# Reading a BON Domain Surface, One Nanobody Mutation at a Time

Some protein surfaces ask a binder to do two things at once. This one sets a greasy helical patch of leucine, valine and alanine beside arginines, a lysine and acidic side chains, with strand edges close by. Oily binder side chains can cover the patch, but any charge they bury without a partner is costly. Polar side chains can answer the charges, but they waste the grease.

The target is a BON domain-containing protein from Pirellulaceae, and the binder is a nanobody, which reaches out mainly through three loops, CDR1, CDR2 and CDR3. Every structure and outcome here is computed from predicted interfaces; nothing has been measured.

Target sequence: MIPNPTIDDICRKIETSVQRVASITELRCTNEDGKFVLHGRASSREEALLAGVAARLVPGVQTISSELKVSRS

Starting nanobody: QVQLQQSGGGLVQAGGSLRLSCAASGRTSGIVSNGWFRQAPGKEREFVGGIITLNGYTTYADSVRGRFTISRDDAKATVYLQMNSLKPEDTAVYYCATGEVAPSGGRYIYTWIWGQGTQVTVSS

This is the structural model for those sequences.
């Protein structure tokens, strides 16, 4: 099985882009059925929104899905 | 709904500058980001750059970094692409896009809403 370096490279760029603007615990990018998906925990709804938007700005990303959970007390 | 009105394209000599405009109307309060894309003849559409509305963060494709600048006028709901030091390889149809987010089945889906495009032609 040959890895797809383009998908893996895009996910690394997505994670980098998100970490520049948001602090997401256990941040992980996956590609599920051709869609990029964000996983992890954000400290607020505003931070989760910012993460999803930043991920969308990465070259090669047409649509992004977010499964980020908002941690609250 | 958001409608986009693009303007500012045209013909310019290599080394020249152009500023593209993209004005949004309708339900603009839900816009979370703006982006610029381009498509040259026979090529796939490529990302040029984008801006996040909430904090003004910008990012650019490597091919345009240092030459193109995105800015935003919040009062007019308008985003601009300032293109300097233009090269013939910058010739393309340029599309602006606004980013939208919507809930879907326990997830949030982030998508673009597209303008109709404007032609930029850079002659040598």
């Amino acid at each position: 099985m040959i890895p797809n370096p383009t998908i893996d490279d895009i996910c690394r760029k997505i994670e980098t882009s998100v970490q520049r603007v948001a602090s997401i615990t256990e941040l992980r990018c996956t590609n599920e059925d051709g869609k990029f998906v964000l996983h992890g925990r954000a400290s607020s709804r505003e931070e989760a929104l910012l993460a999803g938007v930043a991920a969308r700005l990465v070259p090669g990303v047409q649509t992004i899905s977010s499964e980020l959970k908002v941690s609250r007390s | 709904q958001v409608q986009l009105q693009q303007s500012g394209g045209g013909l310019v000599q290599a080394g020249g500058s152009l500023r593209l405009s993209c004005a949004a109307s309708g339900r603009t309060s839900g816009i979370v980001s703006n982006g610029w894309f381009r498509q040259a003849p026979g090529k796939e559409r490529e990302f040029v750059g984008g801006i996040i509305t909430l904090n003004g963060y910008t990012t650019y494709a490597d091919s345009v970094r240092g030459r193109f600048t995105i800015s935003r006028d919040d009062a007019k709901a308008t985003v601009y692409l300032q293109m300097n030091s233009l090269k013939p390889e910058d010739t393309a149809v340029y599309y602006c896009a606004t980013g939208e987010v919507a809930p879907s089945g326990g997830r949030y889906i982030y998508t673009w809403i597209w303008g109709q495009g404007t032609q930029v032609t850079v002659s040598s």

Residues are numbered sequentially along each chain, so antibody numbering schemes do not apply. On the target, Leu49, Leu50, Val53 and Leu57 supply much of the grease, Arg20, Arg56 and Lys35 carry positive charge, and Glu32 and Glu67 carry negative charge. The starting nanobody is the first incumbent, and the model does not place it reliably on the target. Each design below changes the incumbent of the moment.

## I52V

Q: Ile52 sits in CDR2. What happens when it becomes valine, which is slightly smaller but just as oily?

A: The mutation is predicted to be tolerated, with no clear change in binding, and the incumbent stays. Neither version has a dependable placement, so there are no contacts to compare. The likeliest reason is that the two side chains are so alike.

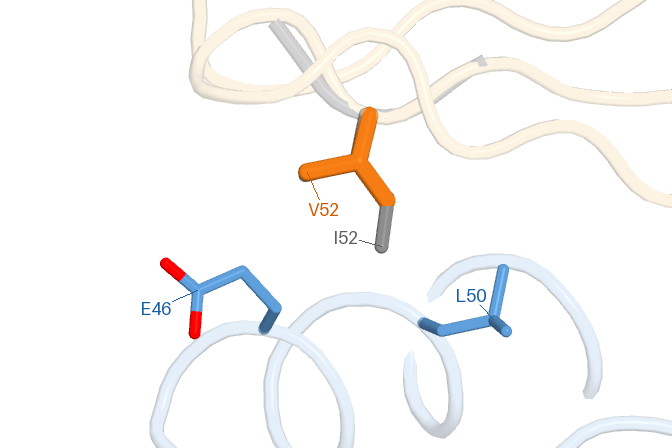
Close-up of I52V, with the old side chain in gray, the new one in orange and target residues Glu46 and Leu50 in blue; the old binder is laid onto the new pose. Here and below, any dashes link polar atoms that lie close in one sampled model; the text goes by what most predictions agree on, which may be fewer bonds.

## S33Y

Q: Ser33, in CDR1, is small and polar. Does a large aromatic tyrosine serve better there?

A: Binding is predicted to stay about the same, so Ser33 remains. The model is unsure of the pose before and after, and no contact explains the result.

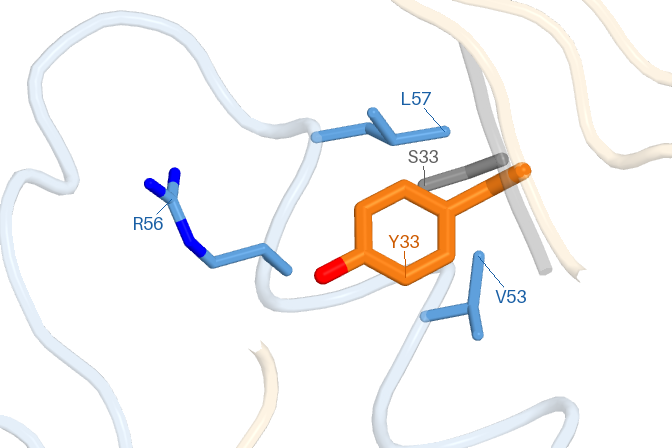
Close-up of S33Y, with target residues Val53, Arg56 and Leu57.

## T59Y

Q: Thr59 lies near the end of CDR2. What does a tyrosine do in its place?

A: This design is neither a better nor a poorer predicted binder than the incumbent, which is kept. Tyrosine adds a ring and a good deal of surface, but without a reliable pose we cannot say whether the target meets any of it.

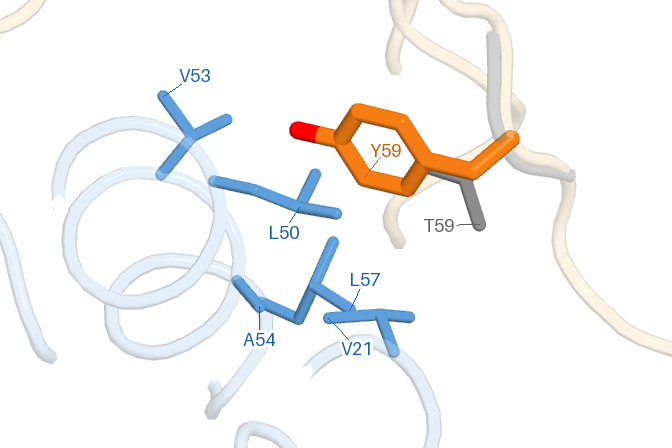
Close-up of T59Y, with target residues Val21, Leu50, Val53, Ala54 and Leu57; the old binder is laid onto the new pose.

## I52T

Q: Back to Ile52, this time with threonine, which is close to valine in size but carries a hydroxyl. Does polarity matter here?

A: The predicted effect is negative, and isoleucine stays. Valine is tolerated at this position and threonine is not, which suggests that position 52 prefers a fully nonpolar side chain. That inference rests on chemistry alone, as neither pose is dependable.

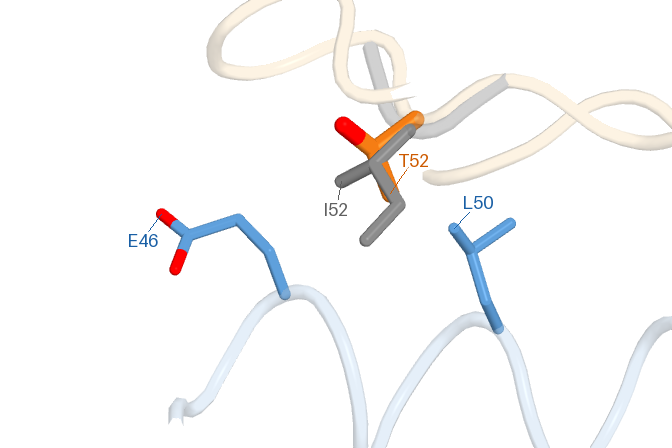
Close-up of I52T, with target residues Glu46 and Leu50; the old binder is laid onto the new pose.

## W112H

Q: Trp112 sits toward the end of CDR3. Can histidine, a smaller and more polar ring, replace it?

A: The design is a poorer predicted binder, and the tryptophan is kept. Histidine offers much less oily surface, which may be the cause, but no trustworthy contacts are available to confirm it.

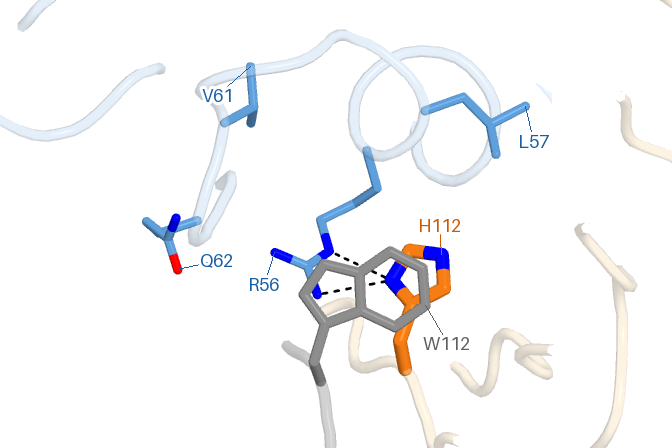
Close-up of W112H, with target residues Arg56, Leu57, Val61 and Gln62.

## A102T

Q: Ala102 is a small residue in CDR3. What does threonine's extra bulk and hydroxyl do?

A: Very little: the mutation is predicted to be tolerated, and the incumbent is unchanged. No reliable contact is seen with either residue, so the result stays unexplained.

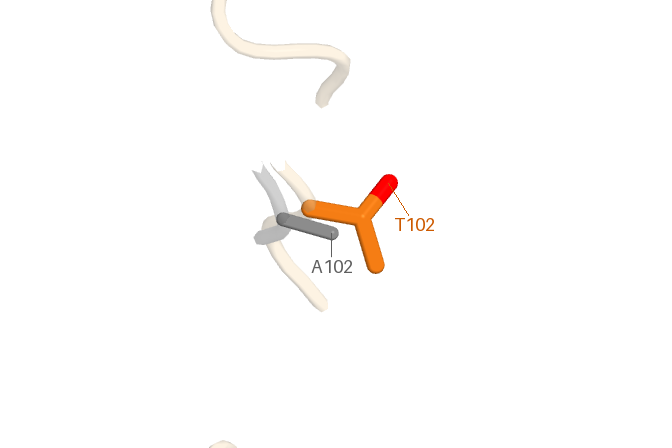
Close-up of A102T, where no target residue is close enough to be drawn.

## V32T

Q: Val32, in CDR1, is oily. What if it becomes threonine, similar in size but polar?

A: The mutation is predicted to boost binding, and V32T is carried forward. Before it, the model gives no dependable placement; after it, Thr32 just grazes the target's Val53. So slight a contact does not account for the gain.

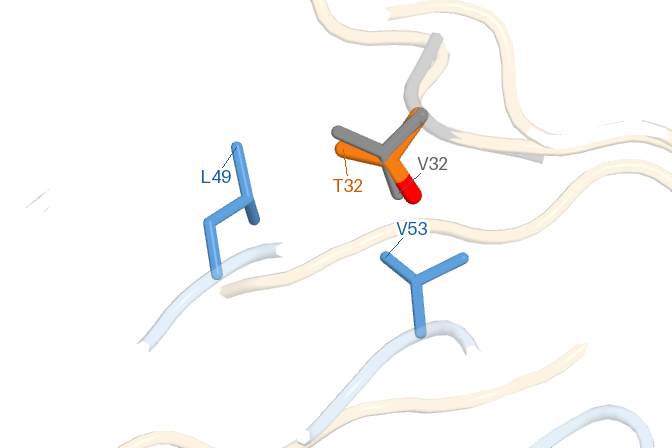
Close-up of V32T, with target residues Leu49 and Val53.

## G99L

Q: Gly99, in CDR3, has no side chain at all. Would a leucine there find some of the target's grease?

A: It is expected to reduce affinity, and the glycine stays. Gly99 makes no lasting contact with the target, and with Leu99 the placement itself becomes unreliable. The added bulk may disturb the loop, though the contacts cannot show this.

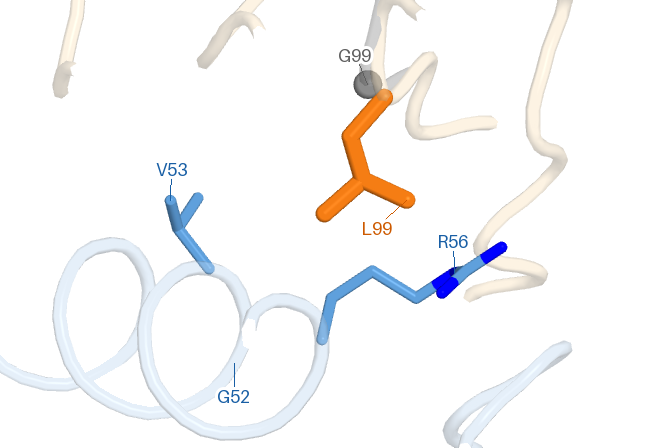
Close-up of G99L, with target residues Gly52, Val53 and Arg56; the variant is laid onto the earlier design's pose.

## I109E

Q: Ile109 is an oily residue in CDR3. What happens when it is exchanged for a negatively charged glutamate?

A: The predicted effect is positive, and I109E joins the incumbent. Ile109 only rests against the target's Ser65. Glu109 keeps that contact, adds a hydrogen bond to Ser65 and forms a salt bridge with Lys35. Opposite charges attract, so this pairing is the likely source of the gain.

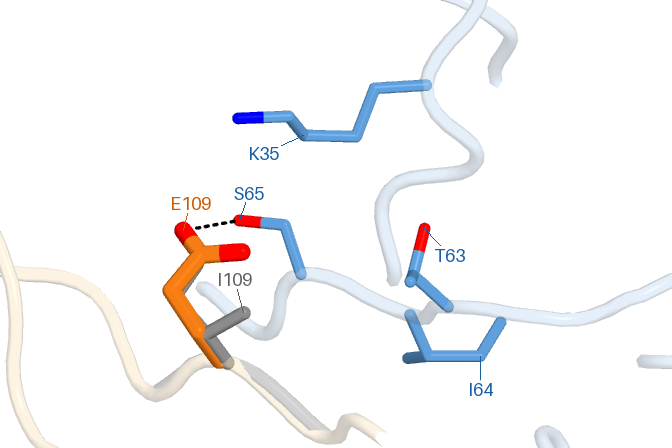
Close-up of I109E, with target residues Lys35, Thr63, Ile64 and Ser65.

## T32Q + L54I + Y110F

Q: Three mutations arrive together: a longer polar side chain at 32 in CDR1, a reshaped oily one at 54 in CDR2, and a tyrosine that loses its hydroxyl at 110 in CDR3. What do they do as a set?

A: The set is predicted to be advantageous, and all three are kept. Thr32's hydrogen bond to the target's Arg56 gives way to Gln32 lying against Leu49 and Val53. Ile54 gains a faint touch on Leu50, where Leu54 had nothing steady. Tyr110 loses its side-chain hydrogen bond to the backbone of Ala48, but Phe110 still covers Leu49, Gly52, Val53, Arg56, Ile64 and Ser66, and its backbone stays paired with that of Ile64. Phenylalanine plausibly suits such an oily setting, but the gain cannot be assigned to any one change.

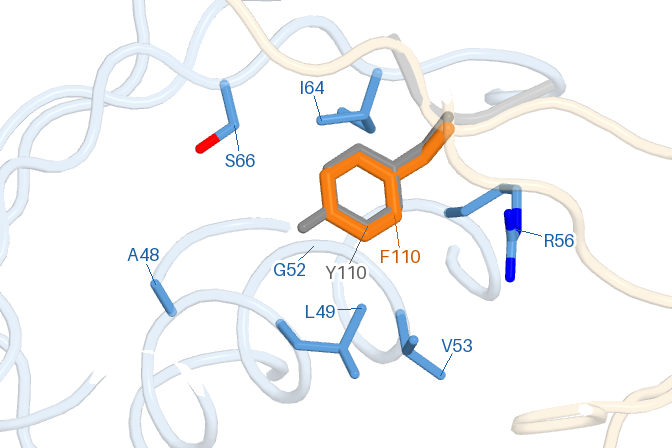
Close-up of Y110F, with target residues Ala48, Leu49, Gly52, Val53, Arg56, Ile64 and Ser66.

## F110E

Q: Glutamate at 109 now faces a lysine. How does glutamate fare one step along, at 110?

A: It is predicted to be strongly damaging, so Phe110 stays. The phenylalanine's broad contact with Leu49, Val53 and their neighbors is gone, and the model no longer finds a dependable pose. A charged side chain is a poor match for a largely nonpolar pocket, which probably explains the loss.

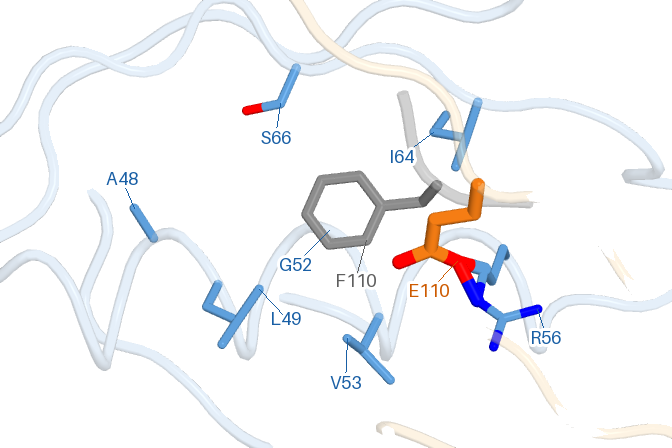
Close-up of F110E, with target residues Ala48, Leu49, Gly52, Val53, Arg56, Ile64 and Ser66.

## Q32R + S33R + T111Q

Q: Two neighboring CDR1 residues become arginine, and Thr111 in CDR3 becomes glutamine. Can the site accept them?

A: This design is a far poorer predicted binder, and the incumbent holds. In the incumbent, Gln32 lies on Leu49 and Val53, Ser33 hydrogen-bonds to Arg56, and Thr111 uses its backbone to bond with Arg56 while resting on Thr63. None of this survives in a reliable pose. Two new positive charges near the target's Arg56 may repel it, but the three mutations cannot be separated.

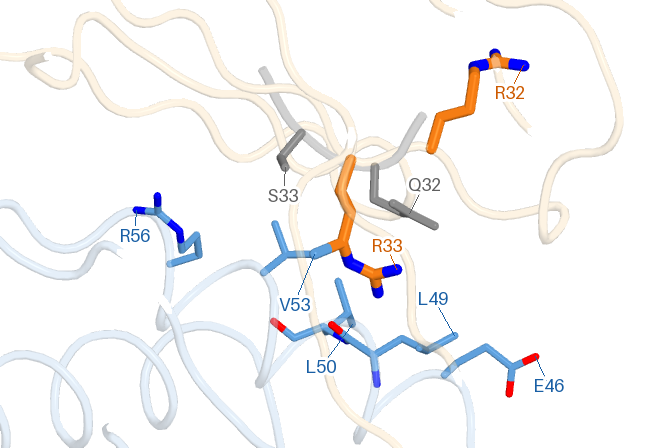
Close-up of Q32R and S33R, with target residues Glu46, Leu49, Leu50, Val53 and Arg56.

## T111V

Q: Valine is close to threonine in size but lacks the hydroxyl. Is it a fair substitute at 111?

A: The model says no, by a wide margin: binding is predicted to fall sharply, and Thr111 stays. The backbone hydrogen bond to the target's Arg56 disappears, and the contact with Thr63 thins to a graze. Since the lost bond belongs to the backbone, the missing hydroxyl does not directly explain it; the loop may simply settle differently.

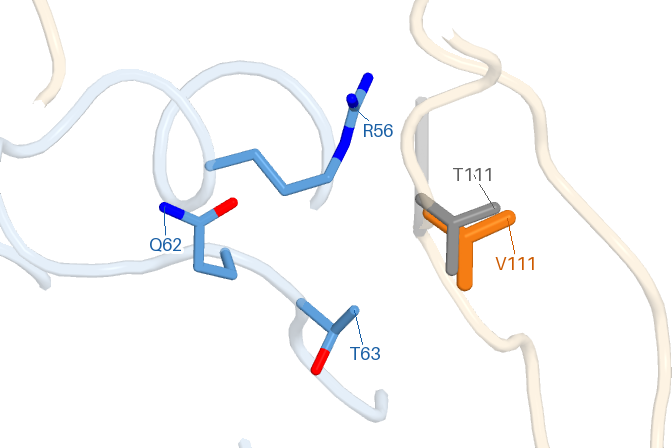
Close-up of T111V, with target residues Arg56, Gln62 and Thr63.

## Q32V + S33A + E100V

Q: What if three polar residues, two in CDR1 and one in CDR3, all turn nonpolar?

A: Together they are predicted to diminish binding severely, and none is adopted. The incumbent's Gln32 covers Leu49 and Val53, Ser33 hydrogen-bonds to Arg56, and Glu100 reaches Arg56 through its backbone. With the mutations, no dependable pose remains. Removing polar groups around a charged arginine may be to blame, but which change matters most is unknown.

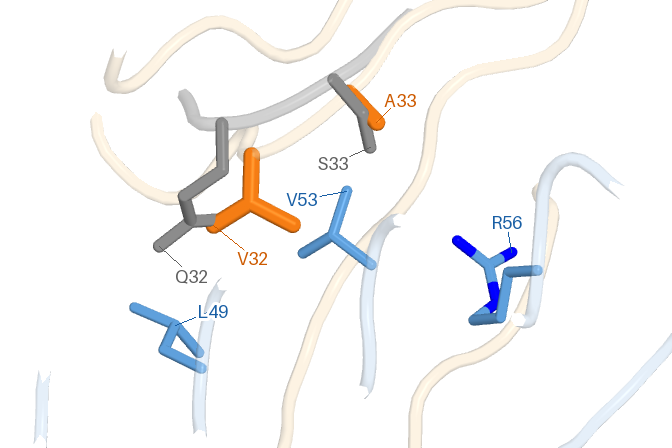
Close-up of Q32V and S33A, with target residues Leu49, Val53 and Arg56.

## F110W

Q: Phe110 is aromatic and oily. Does the larger tryptophan do the same job?

A: Far from it: the design is a much poorer predicted binder, and phenylalanine remains. The contacts around Leu49, Val53 and Ile64 give way to an uncertain placement. Both residues are aromatic, so the likely problem is size, with tryptophan too bulky for the space.

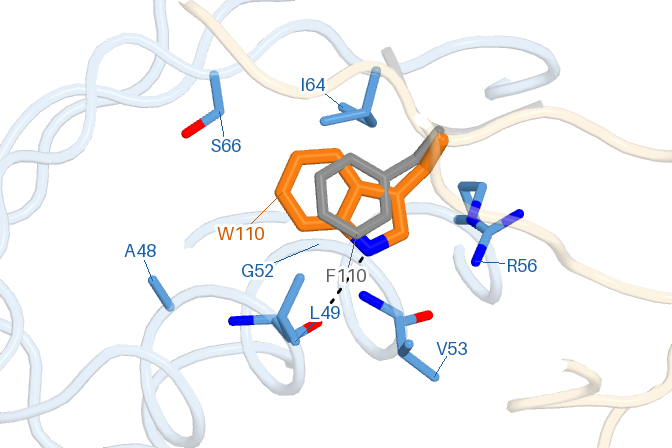
Close-up of F110W, with target residues Ala48, Leu49, Gly52, Val53, Arg56, Ile64 and Ser66.

## Y108L

Q: Tyr108, in CDR3, meets the target through its backbone. Does swapping its side chain for leucine matter?

A: It is expected to enhance affinity, and Y108L is carried forward. The listed contact is identical before and after, a backbone-to-backbone hydrogen bond with the target's Ser66. The contacts therefore leave the gain unexplained.

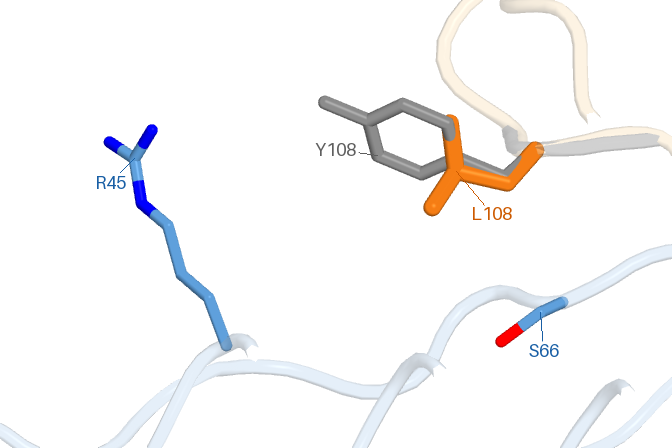
Close-up of Y108L, with target residues Arg45 and Ser66.

## N34D + G99L + T111V

Q: Two mutations seen earlier, G99L and T111V, return alongside N34D in CDR1. How does the trio fare on the newer incumbent?

A: It is a poorer predicted binder, and the incumbent stays. Leu99 does gain contact with the target's Val53 and Arg56, where Gly99 only brushes Arg56. In exchange, Ser33, Glu100 and Thr111 all lose their hydrogen bonds to Arg56, and Asn34's light touch on Leu57 goes too. A new backbone bond from Phe110 to Arg56 does not appear to make up the difference.

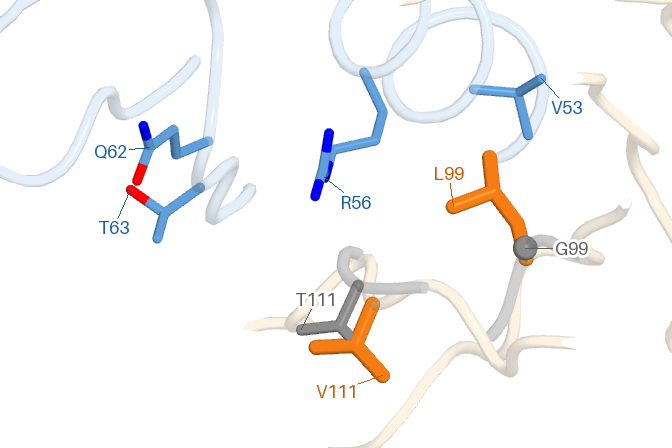
Close-up of G99L and T111V, with target residues Val53, Arg56, Gln62 and Thr63.

## G99L, on the newer incumbent

Q: What does G99L do here by itself?

A: It is predicted to be severely damaging, and Gly99 is kept. Leu99 again settles on Val53 and Arg56, while the hydrogen bonds from Ser33 and the Glu100 backbone to Arg56 vanish. More oily contact comes with weaker binding in the model, perhaps because the bulkier side chain displaces those polar partners.

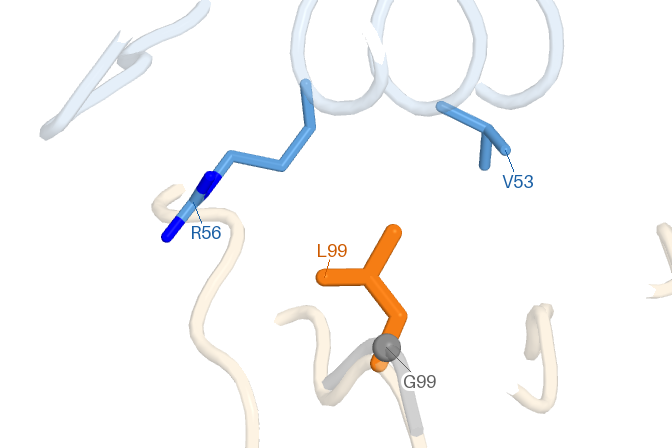
Close-up of G99L, with target residues Val53 and Arg56.

## Y57E + G99L + A102L

Q: Tyr57, in CDR2, becomes glutamate, while leucine replaces both Gly99 and Ala102 in CDR3. Does the new combination change the picture?

A: Binding is predicted to drop heavily, and the incumbent stands. Tyr57 hydrogen-bonds to the target's Arg20 and lies against it; Glu57 makes no steady contact, despite a charge that could in principle attract arginine. Leu102 touches nothing lasting, as Ala102 did. The Ser33 and Glu100 bonds to Arg56 are lost again. G99L alone is already this harmful, so the other two mutations cannot be judged.

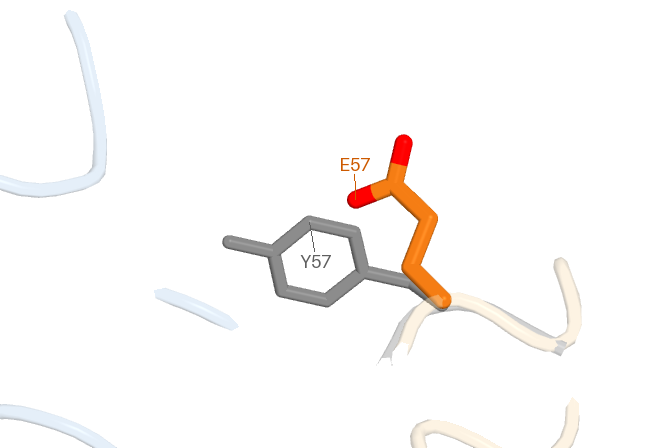
Close-up of Y57E, with the old binder laid onto the new pose; no target residue is close enough to be drawn.

## The best design

The overall best is the incumbent that took on Y108L. Relative to the start it carries V32Q (reached by way of threonine), L54I, Y108L, I109E and Y110F. It is a far better predicted binder than the starting nanobody, although the model is only moderately sure of its interface.

Final nanobody: QVQLQQSGGGLVQAGGSLRLSCAASGRTSGIQSNGWFRQAPGKEREFVGGIITINGYTTYADSVRGRFTISRDDAKATVYLQMNSLKPEDTAVYYCATGEVAPSGGRLEFTWIWGQGTQVTVSS

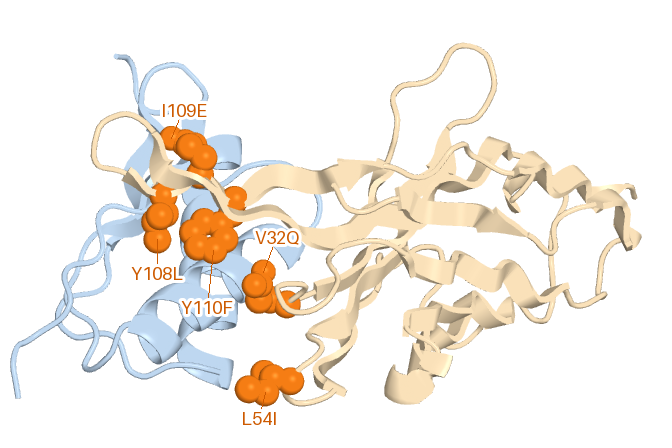
The whole final complex, with the target in pale blue, the binder in pale orange and the side chains that differ from the start as orange spheres.

## What this target wants from a binder

The predictions favor a CDR3 that does most of the work. At its center, position 110 wants a phenylalanine over Leu49, Val53 and Ile64: glutamate and the larger tryptophan are both predicted to be very damaging. Next to it, position 109 favors a glutamate to pair with Lys35. Arg107, never varied here, forms modelled salt bridges with Glu32 and Glu67, so keeping its positive charge is sensible. Leucine is preferred over tyrosine at 108, for reasons the contacts do not reveal.

Arg56 is best met with hydrogen bonds. Ser33 and the backbones of Glu100 and Thr111 supply them, and designs that lose them fare worse. Keep threonine at 111, since valine alone is costly. Keep glycine at 99, since leucine is predicted to hurt whenever it appears, even when it gains contacts. At 32, uncharged polar residues look best, though glutamine arrived in a group, and the failures of arginine and valine there came in groups too.

Around the edges, the model favors oily surface. Ile52 covers Leu50, Val53, Ala54 and Leu57; valine is tolerated there, while threonine is not. Trp112 rests on Arg56, Leu57 and Gln62, and histidine is a poorer choice. Both positions were tested before the model had a reliable pose, so those lessons are softer. Tyr57 appears useful against Arg20, but it was changed only alongside the harmful G99L.

What to avoid, then, is charge or excess bulk in the pocket at 110, a side chain at 99, and extra grease bought at the expense of the hydrogen bonds to Arg56.